User: The site on my target, a Paenibacillus HTH LytTR-type domain-containing protein, includes an asparagine at the very end of the chain. How does my minibinder meet it?

Target: MSMISATTDLEGQSGLVPVRGEDIIFLGTDSSSSIILLHTLDSVFYTTGTLKYWTRVLNASGYTFYLADRNNSINIHNIVEINSLLKVAYFERERTKDSKYCTMSKSGIKKVCQLVGELNTSVVFN

Starting binder: MSVDERVKQIEKEIEDAKDVHDEMFVLEKRLRQLRKQGQIDDKEMKEILRRLARQLGKQNDIDPEEFIENVLRAVSRKLARSQ

Reply: That residue, the target's Asn126, hydrogen bonds with Asn70, Ala74 and Arg77 in binder helix 4. Binder helix 2 lies against the target's loops, including Leu86, Arg95 to Lys97, and Tyr101. All structures and binding effects here are computed rather than measured, and may be mistaken. Each design is compared with the reference, the best so far.

User: Binder Arg77 forms a salt bridge with target Glu81, touches Val124 and hydrogen bonds to Asn126. Can I order arginine 77 to isoleucine without worrying about losing binding?

Reply: No, predicted binding drops, and no reliable pose emerges. Isoleucine can supply neither the charge nor the hydrogen bond, which may explain it.

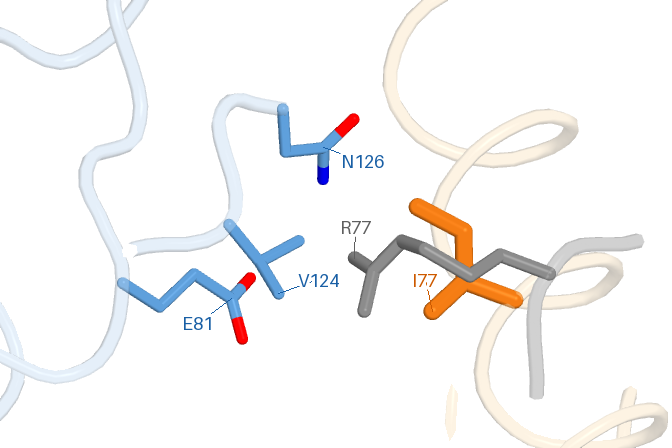
Arginine 77 to isoleucine near Glu81, Val124 and Asn126, with the old side chain gray, the new one orange and target residues blue. Each close-up shows one of several predicted models, with close polar atoms joined by dashes; a bond that most other predictions lack is treated as absent in the text.

User: Binder Arg81 sits near the like-charged target Arg93. Would arginine 81 to leucine bind weaker or stronger?

Reply: Much weaker, the predictions say, with no dependable placement. Removing a repulsion might seem helpful, so the contacts don't explain this.

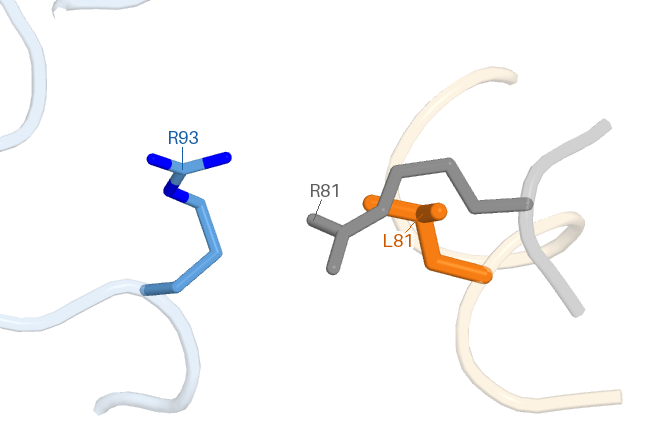
Arginine 81 to leucine near target Arg93.

User: Met24 in binder helix 2 rests against target Leu86. Would methionine 24 to histidine bind better or worse?

Reply: Better, as modelled, so it becomes the reference. Histidine keeps the Leu86 contact, and binder Phe67 now reaches target Leu85. The ring may help the binder settle over both leucines.

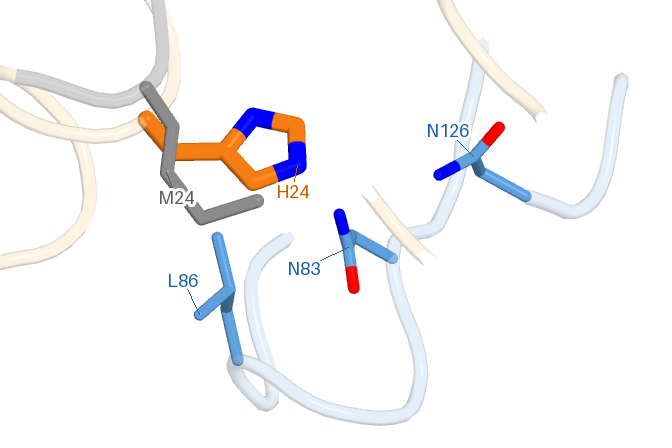
Methionine 24 to histidine near target Asn83, Leu86 and Asn126.

User: Phe25, next along, lies against target Arg95, Thr96 and Lys97. Is phenylalanine 25 to serine safe to order?

Reply: No, predicted binding falls sharply, and the pose becomes uncertain. Serine is probably too small to replace a ring's broad contact with that loop.

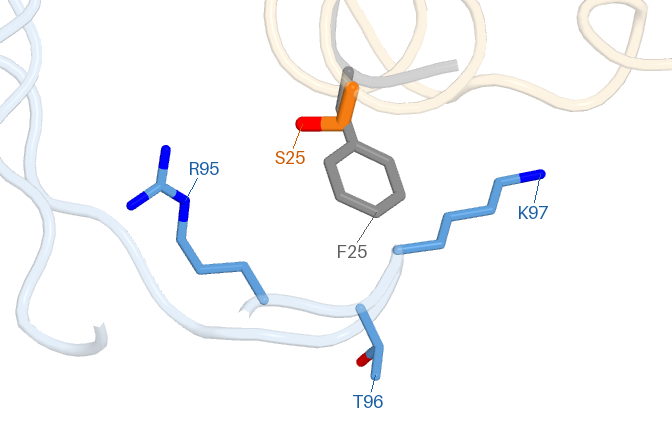
Phenylalanine 25 to serine near target Arg95, Thr96 and Lys97.

User: Binder Phe67, in helix 4, touches target Leu85. Would phenylalanine 67 to leucine be weaker or stronger?

Reply: Probably neither; the predictions are roughly equal, and the reference stays. Leucine still meets Leu85, suggesting this hydrophobic contact needs no ring.

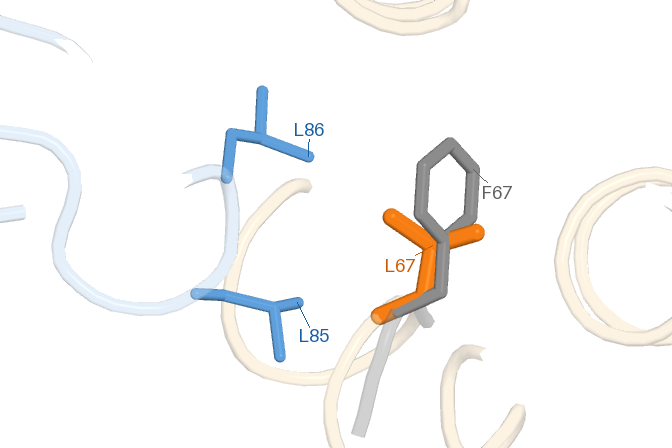
Phenylalanine 67 to leucine near target Leu85 and Leu86.

User: In the current reference, binder Arg77 just leans on target Val124. Is arginine 77 to asparagine better or worse?

Reply: Worse, by prediction. Asparagine only grazes target Asn126, and binder Asn70 loses a backbone hydrogen bond to that residue. The shorter side chain seems to lack the reach.

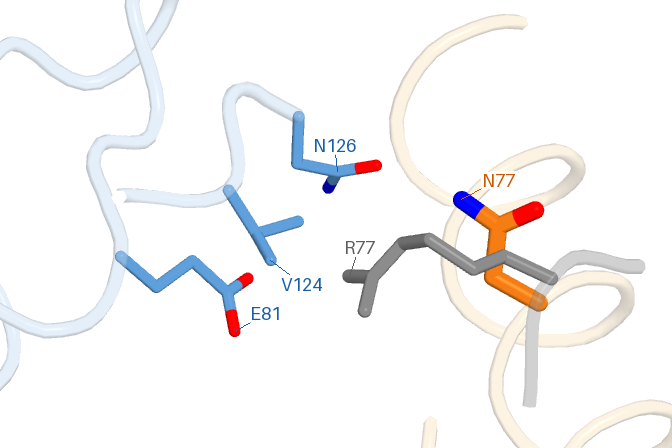
Arginine 77 to asparagine near target Glu81, Val124 and Asn126.

User: Binder Ala74 hydrogen bonds through its backbone to target Asn126. Can I order alanine 74 to leucine without losing binding?

Reply: No, expect a large drop. Leucine presses against Asn126, the backbone bond disappears, and binder Asn70 loses hydrogen bonds to the same residue. Binder Glu66 also leaves target Leu85. The added bulk likely crowds Asn126 out of position.

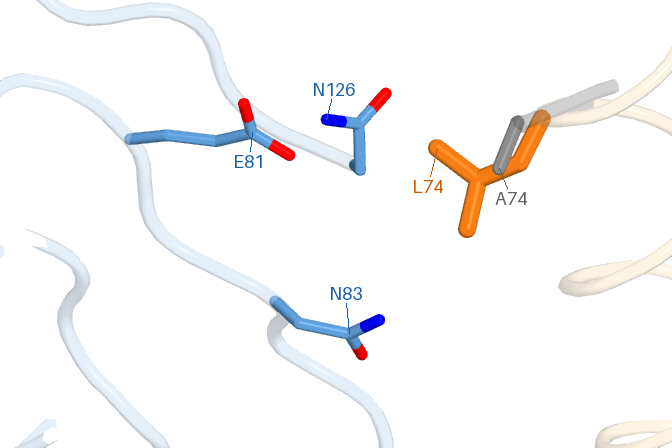
Alanine 74 to leucine near target Glu81, Asn83 and Asn126.

User: Binder Asn70 hydrogen bonds to target Asn83 and Asn126 and touches Leu85. Would asparagine 70 to aspartate bind weaker or stronger?

Reply: Far weaker, in the prediction. Aspartate keeps Asn83 and Leu85 but loses Asn126. Binder Ala74, Arg77 and Phe25 also lose contacts, although Asp22 gains a hydrogen bond to target Tyr101. Asparagine's amide can both donate and accept hydrogen bonds, whereas aspartate's side chain only accepts, which probably breaks the network.

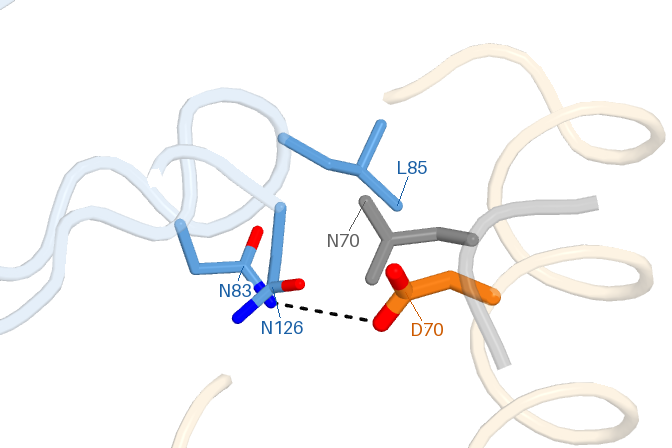
Asparagine 70 to aspartate near target Asn83, Leu85 and Asn126.

User: Binder Arg73 lies alongside target Asn126. Would arginine 73 to leucine do better or worse?

Reply: It is predicted to do worse. Leucine hardly reaches Asn126. Arginine's length, and perhaps its charge near the chain's end, may suit this spot.

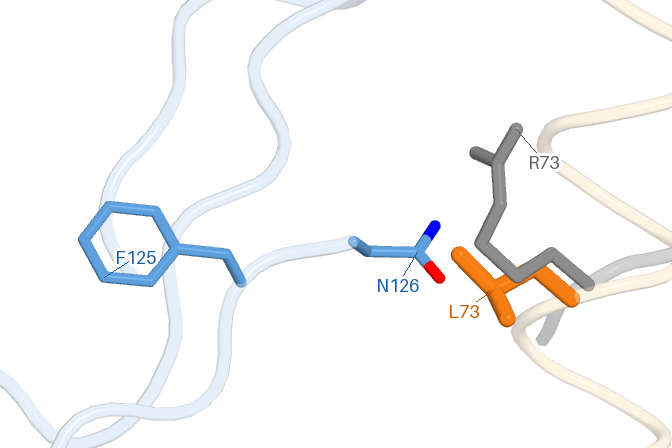
Arginine 73 to leucine near target Phe125 and Asn126.

User: Back to binder Phe25, against the target's Arg95 to Lys97 loop. Could I safely order phenylalanine 25 to lysine?

Reply: No, computed binding drops steeply, with no trustworthy pose. Lysine lacks the flat ring and brings positive charge to an already positive loop, and either could hurt.

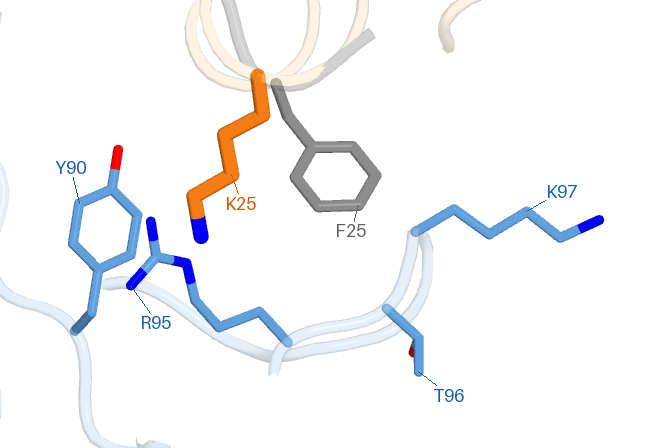
Phenylalanine 25 to lysine, overlaid on the earlier design's pose, near target Tyr90, Arg95, Thr96 and Lys97.

User: Asp22 in binder helix 2 only brushes target Tyr101. Would aspartate 22 to glutamate be weaker or stronger?

Reply: Stronger, most likely, and that prediction makes it the reference, with His24 retained. Glutamate brushes Tyr101 just as lightly, so the contacts offer no explanation. It generally suits helices better than aspartate, which might contribute.

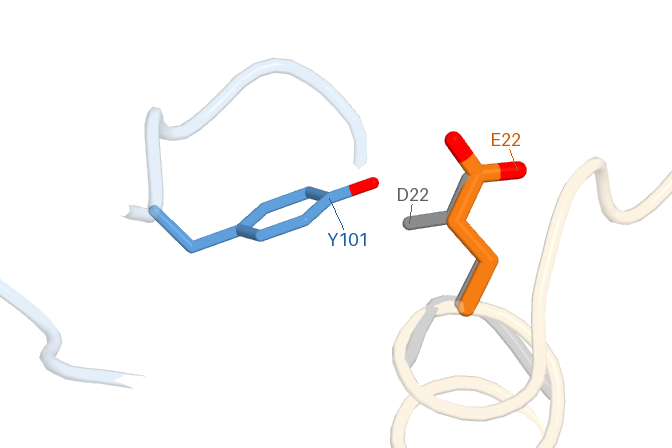
Aspartate 22 to glutamate near target Tyr101.

User: Ile62, in a binder loop, sits against target Leu85. Is isoleucine 62 to tyrosine better or worse?

Reply: Worse, as computed. Tyrosine touches both Leu85 and Leu86, but binder Glu66 loses its Leu85 contact. The larger ring may disturb the fit of its neighbors.

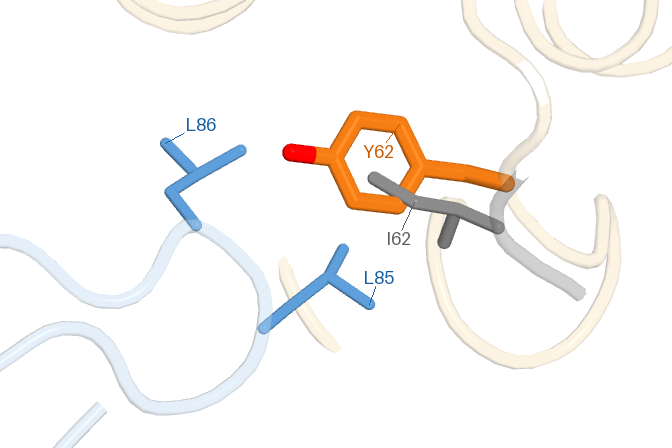
Isoleucine 62 to tyrosine near target Leu85 and Leu86.

User: Binder Phe25 still covers target Arg95, Thr96 and Lys97. Can I order phenylalanine 25 to tyrosine without worry?

Reply: Yes, predicted binding holds steady, though the reference keeps phenylalanine. Tyrosine retains Thr96 and Lys97 while losing Arg95. Given serine and lysine, the aromatic ring appears to be what counts.

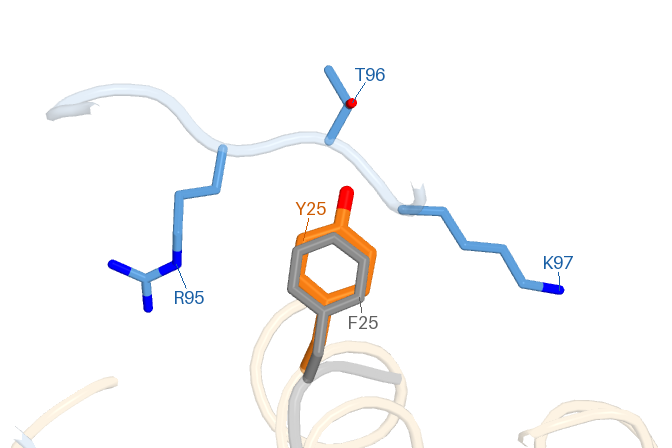
Phenylalanine 25 to tyrosine near target Arg95, Thr96 and Lys97.

User: With binder Arg73 against target Asn126, would arginine 73 to glutamine be weaker or stronger?

Reply: Weaker is the prediction. Glutamine makes only glancing contact, and binder Asn70 and Ala74 lose their backbone bonds to Asn126. Like leucine, it is shorter and neutral, so arginine may help hold the target's end in place.

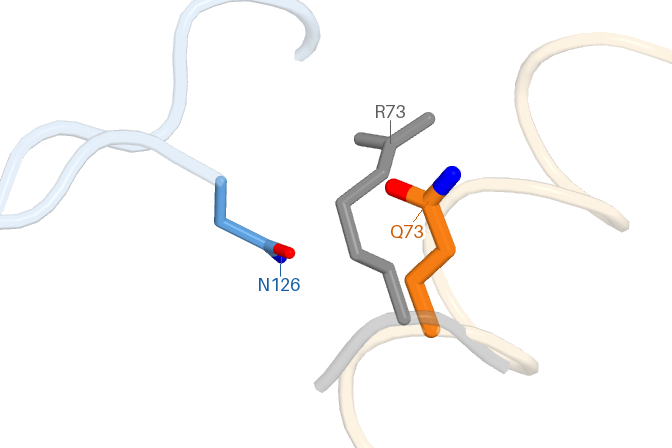
Arginine 73 to glutamine near target Asn126.

User: Binder Phe67 still meets target Leu85. Would phenylalanine 67 to tyrosine fare better or worse?

Reply: Worse, in the model. The Leu85 contact survives and binder Arg77 gains a hydrogen bond to the backbone of target Phe125. However, Arg77 loses its Glu81 salt bridge, and binder Arg73 leaves Asn126. Since leucine is tolerated here, the added hydroxyl may be shifting the helix.

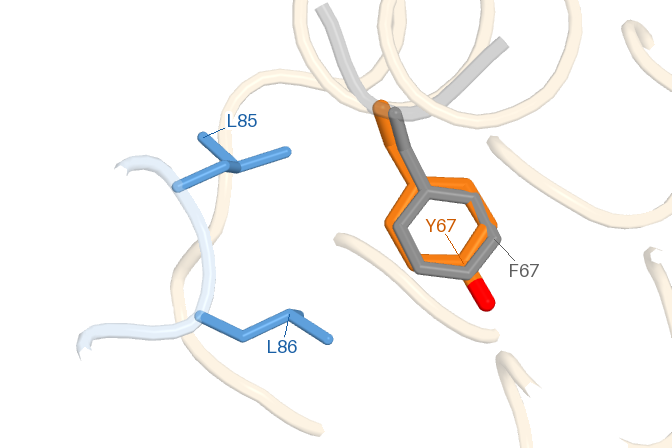
Phenylalanine 67 to tyrosine near target Leu85 and Leu86.

User: In this reference, binder Arg77 again engages target Glu81, Val124 and Asn126. Is arginine 77 to asparagine safe to order now?

Reply: No, binding is again expected to drop. Asparagine hydrogen bonds to Asn126 but misses Glu81 and Val124, and binder Asn70 loses bonds to Asn126. Together with isoleucine, this suggests a need for length and positive charge.

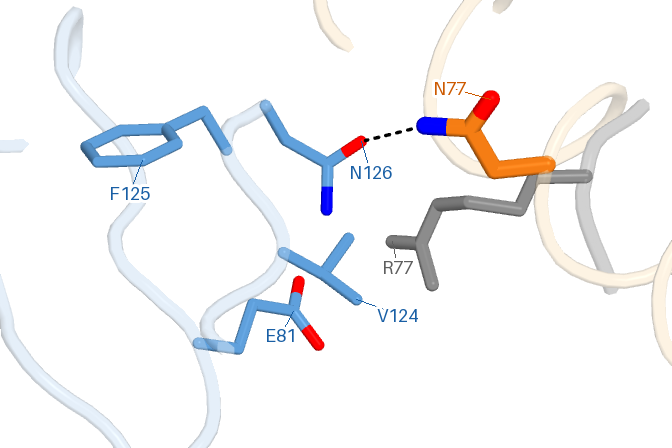
Arginine 77 to asparagine near target Glu81, Val124, Phe125 and Asn126.

User: Glu66 in binder helix 4 flanks target Leu85. Would glutamate 66 to tryptophan bind weaker or stronger?

Reply: Much weaker, by prediction, and no convincing pose results. Tryptophan may be too bulky for a spot shared with binder Ile62, Phe67 and Asn70.

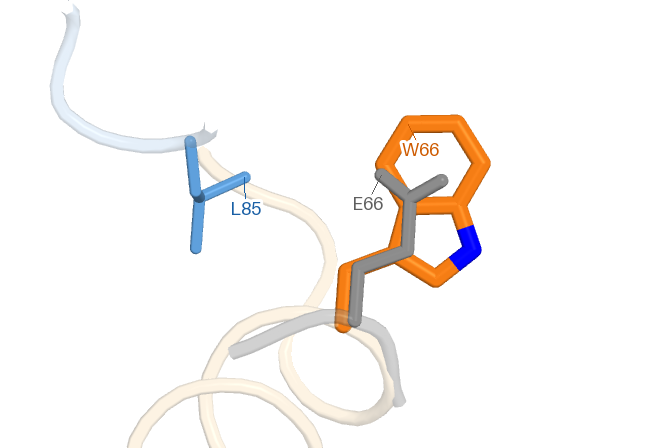
Glutamate 66 to tryptophan near target Leu85.

User: His21 in binder helix 2 now contacts just target Tyr101. Is histidine 21 to phenylalanine better or worse?

Reply: Neither; predicted binding is about the same, so the reference stands. Phenylalanine touches target Leu86, Val88, Tyr101 and Thr103, so wider contact alone apparently brings no gain.

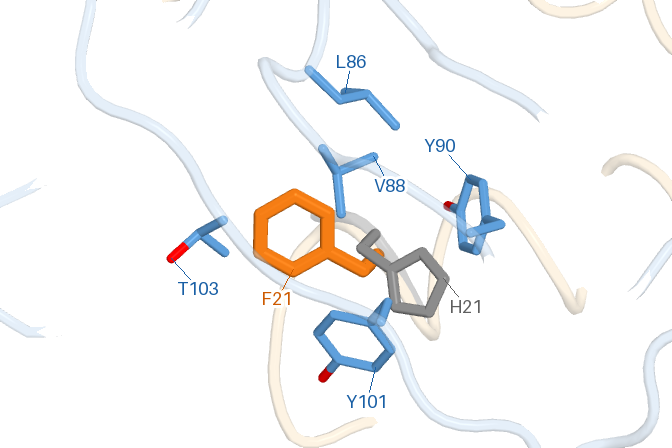
Histidine 21 to phenylalanine near target Leu86, Val88, Tyr90, Tyr101 and Thr103.

User: With binder His21 still against target Tyr101, can I order histidine 21 to valine without losing binding?

Reply: Yes, predicted binding improves, and this becomes the reference. Valine nestles against target Tyr90 and Tyr101. A compact hydrophobic side chain may fit these tyrosines better than either ring does.

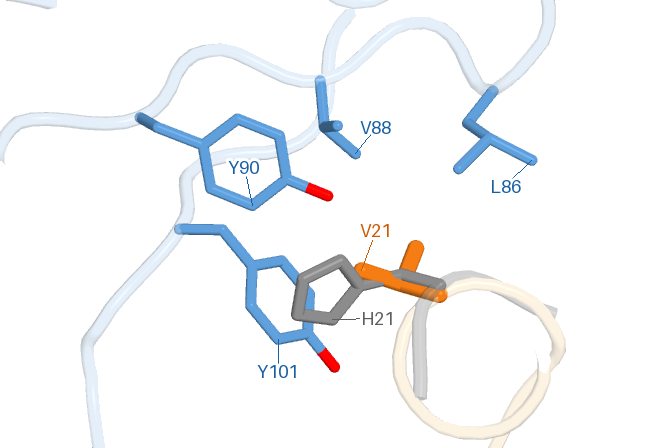
Histidine 21 to valine near target Leu86, Val88, Tyr90 and Tyr101.

User: Which design comes out best overall?

Reply: The one with three substitutions in helix 2: methionine 24 to histidine, aspartate 22 to glutamate and histidine 21 to valine. It is predicted to bind far better than the start, with a confidently modelled interface.

Final binder: MSVDERVKQIEKEIEDAKDVVEEHFVLEKRLRQLRKQGQIDDKEMKEILRRLARQLGKQNDIDPEEFIENVLRAVSRKLARSQ

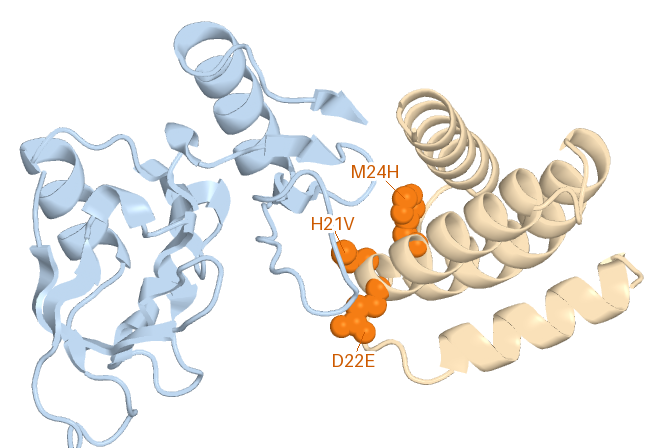
The final complex, with the target pale blue, the binder pale orange and the substituted side chains as orange spheres.

User: So what does this target want from a binder?

Reply: The predictions favor a polar network around target Asn126. The binder supplies it with an amide at Asn70, a small Ala74, and long, positive side chains at Arg73 and Arg77, the latter also reaching target Glu81.

Around target Leu85, they favor the binder's Ile62 and Glu66, with phenylalanine or leucine at 67. In binder helix 2, they favor compact Val21 against the target's tyrosines, Glu22 beside it, His24 on target Leu86, and an aromatic ring at 25 against the Arg95 to Lys97 loop.

They argue against extra bulk at binder positions 62, 66 and 74, tyrosine at 67, aspartate at 70, shorter neutral residues at 73 and 77, and serine or lysine at 25. They also favor arginine over leucine at binder position 81, despite the like charge nearby.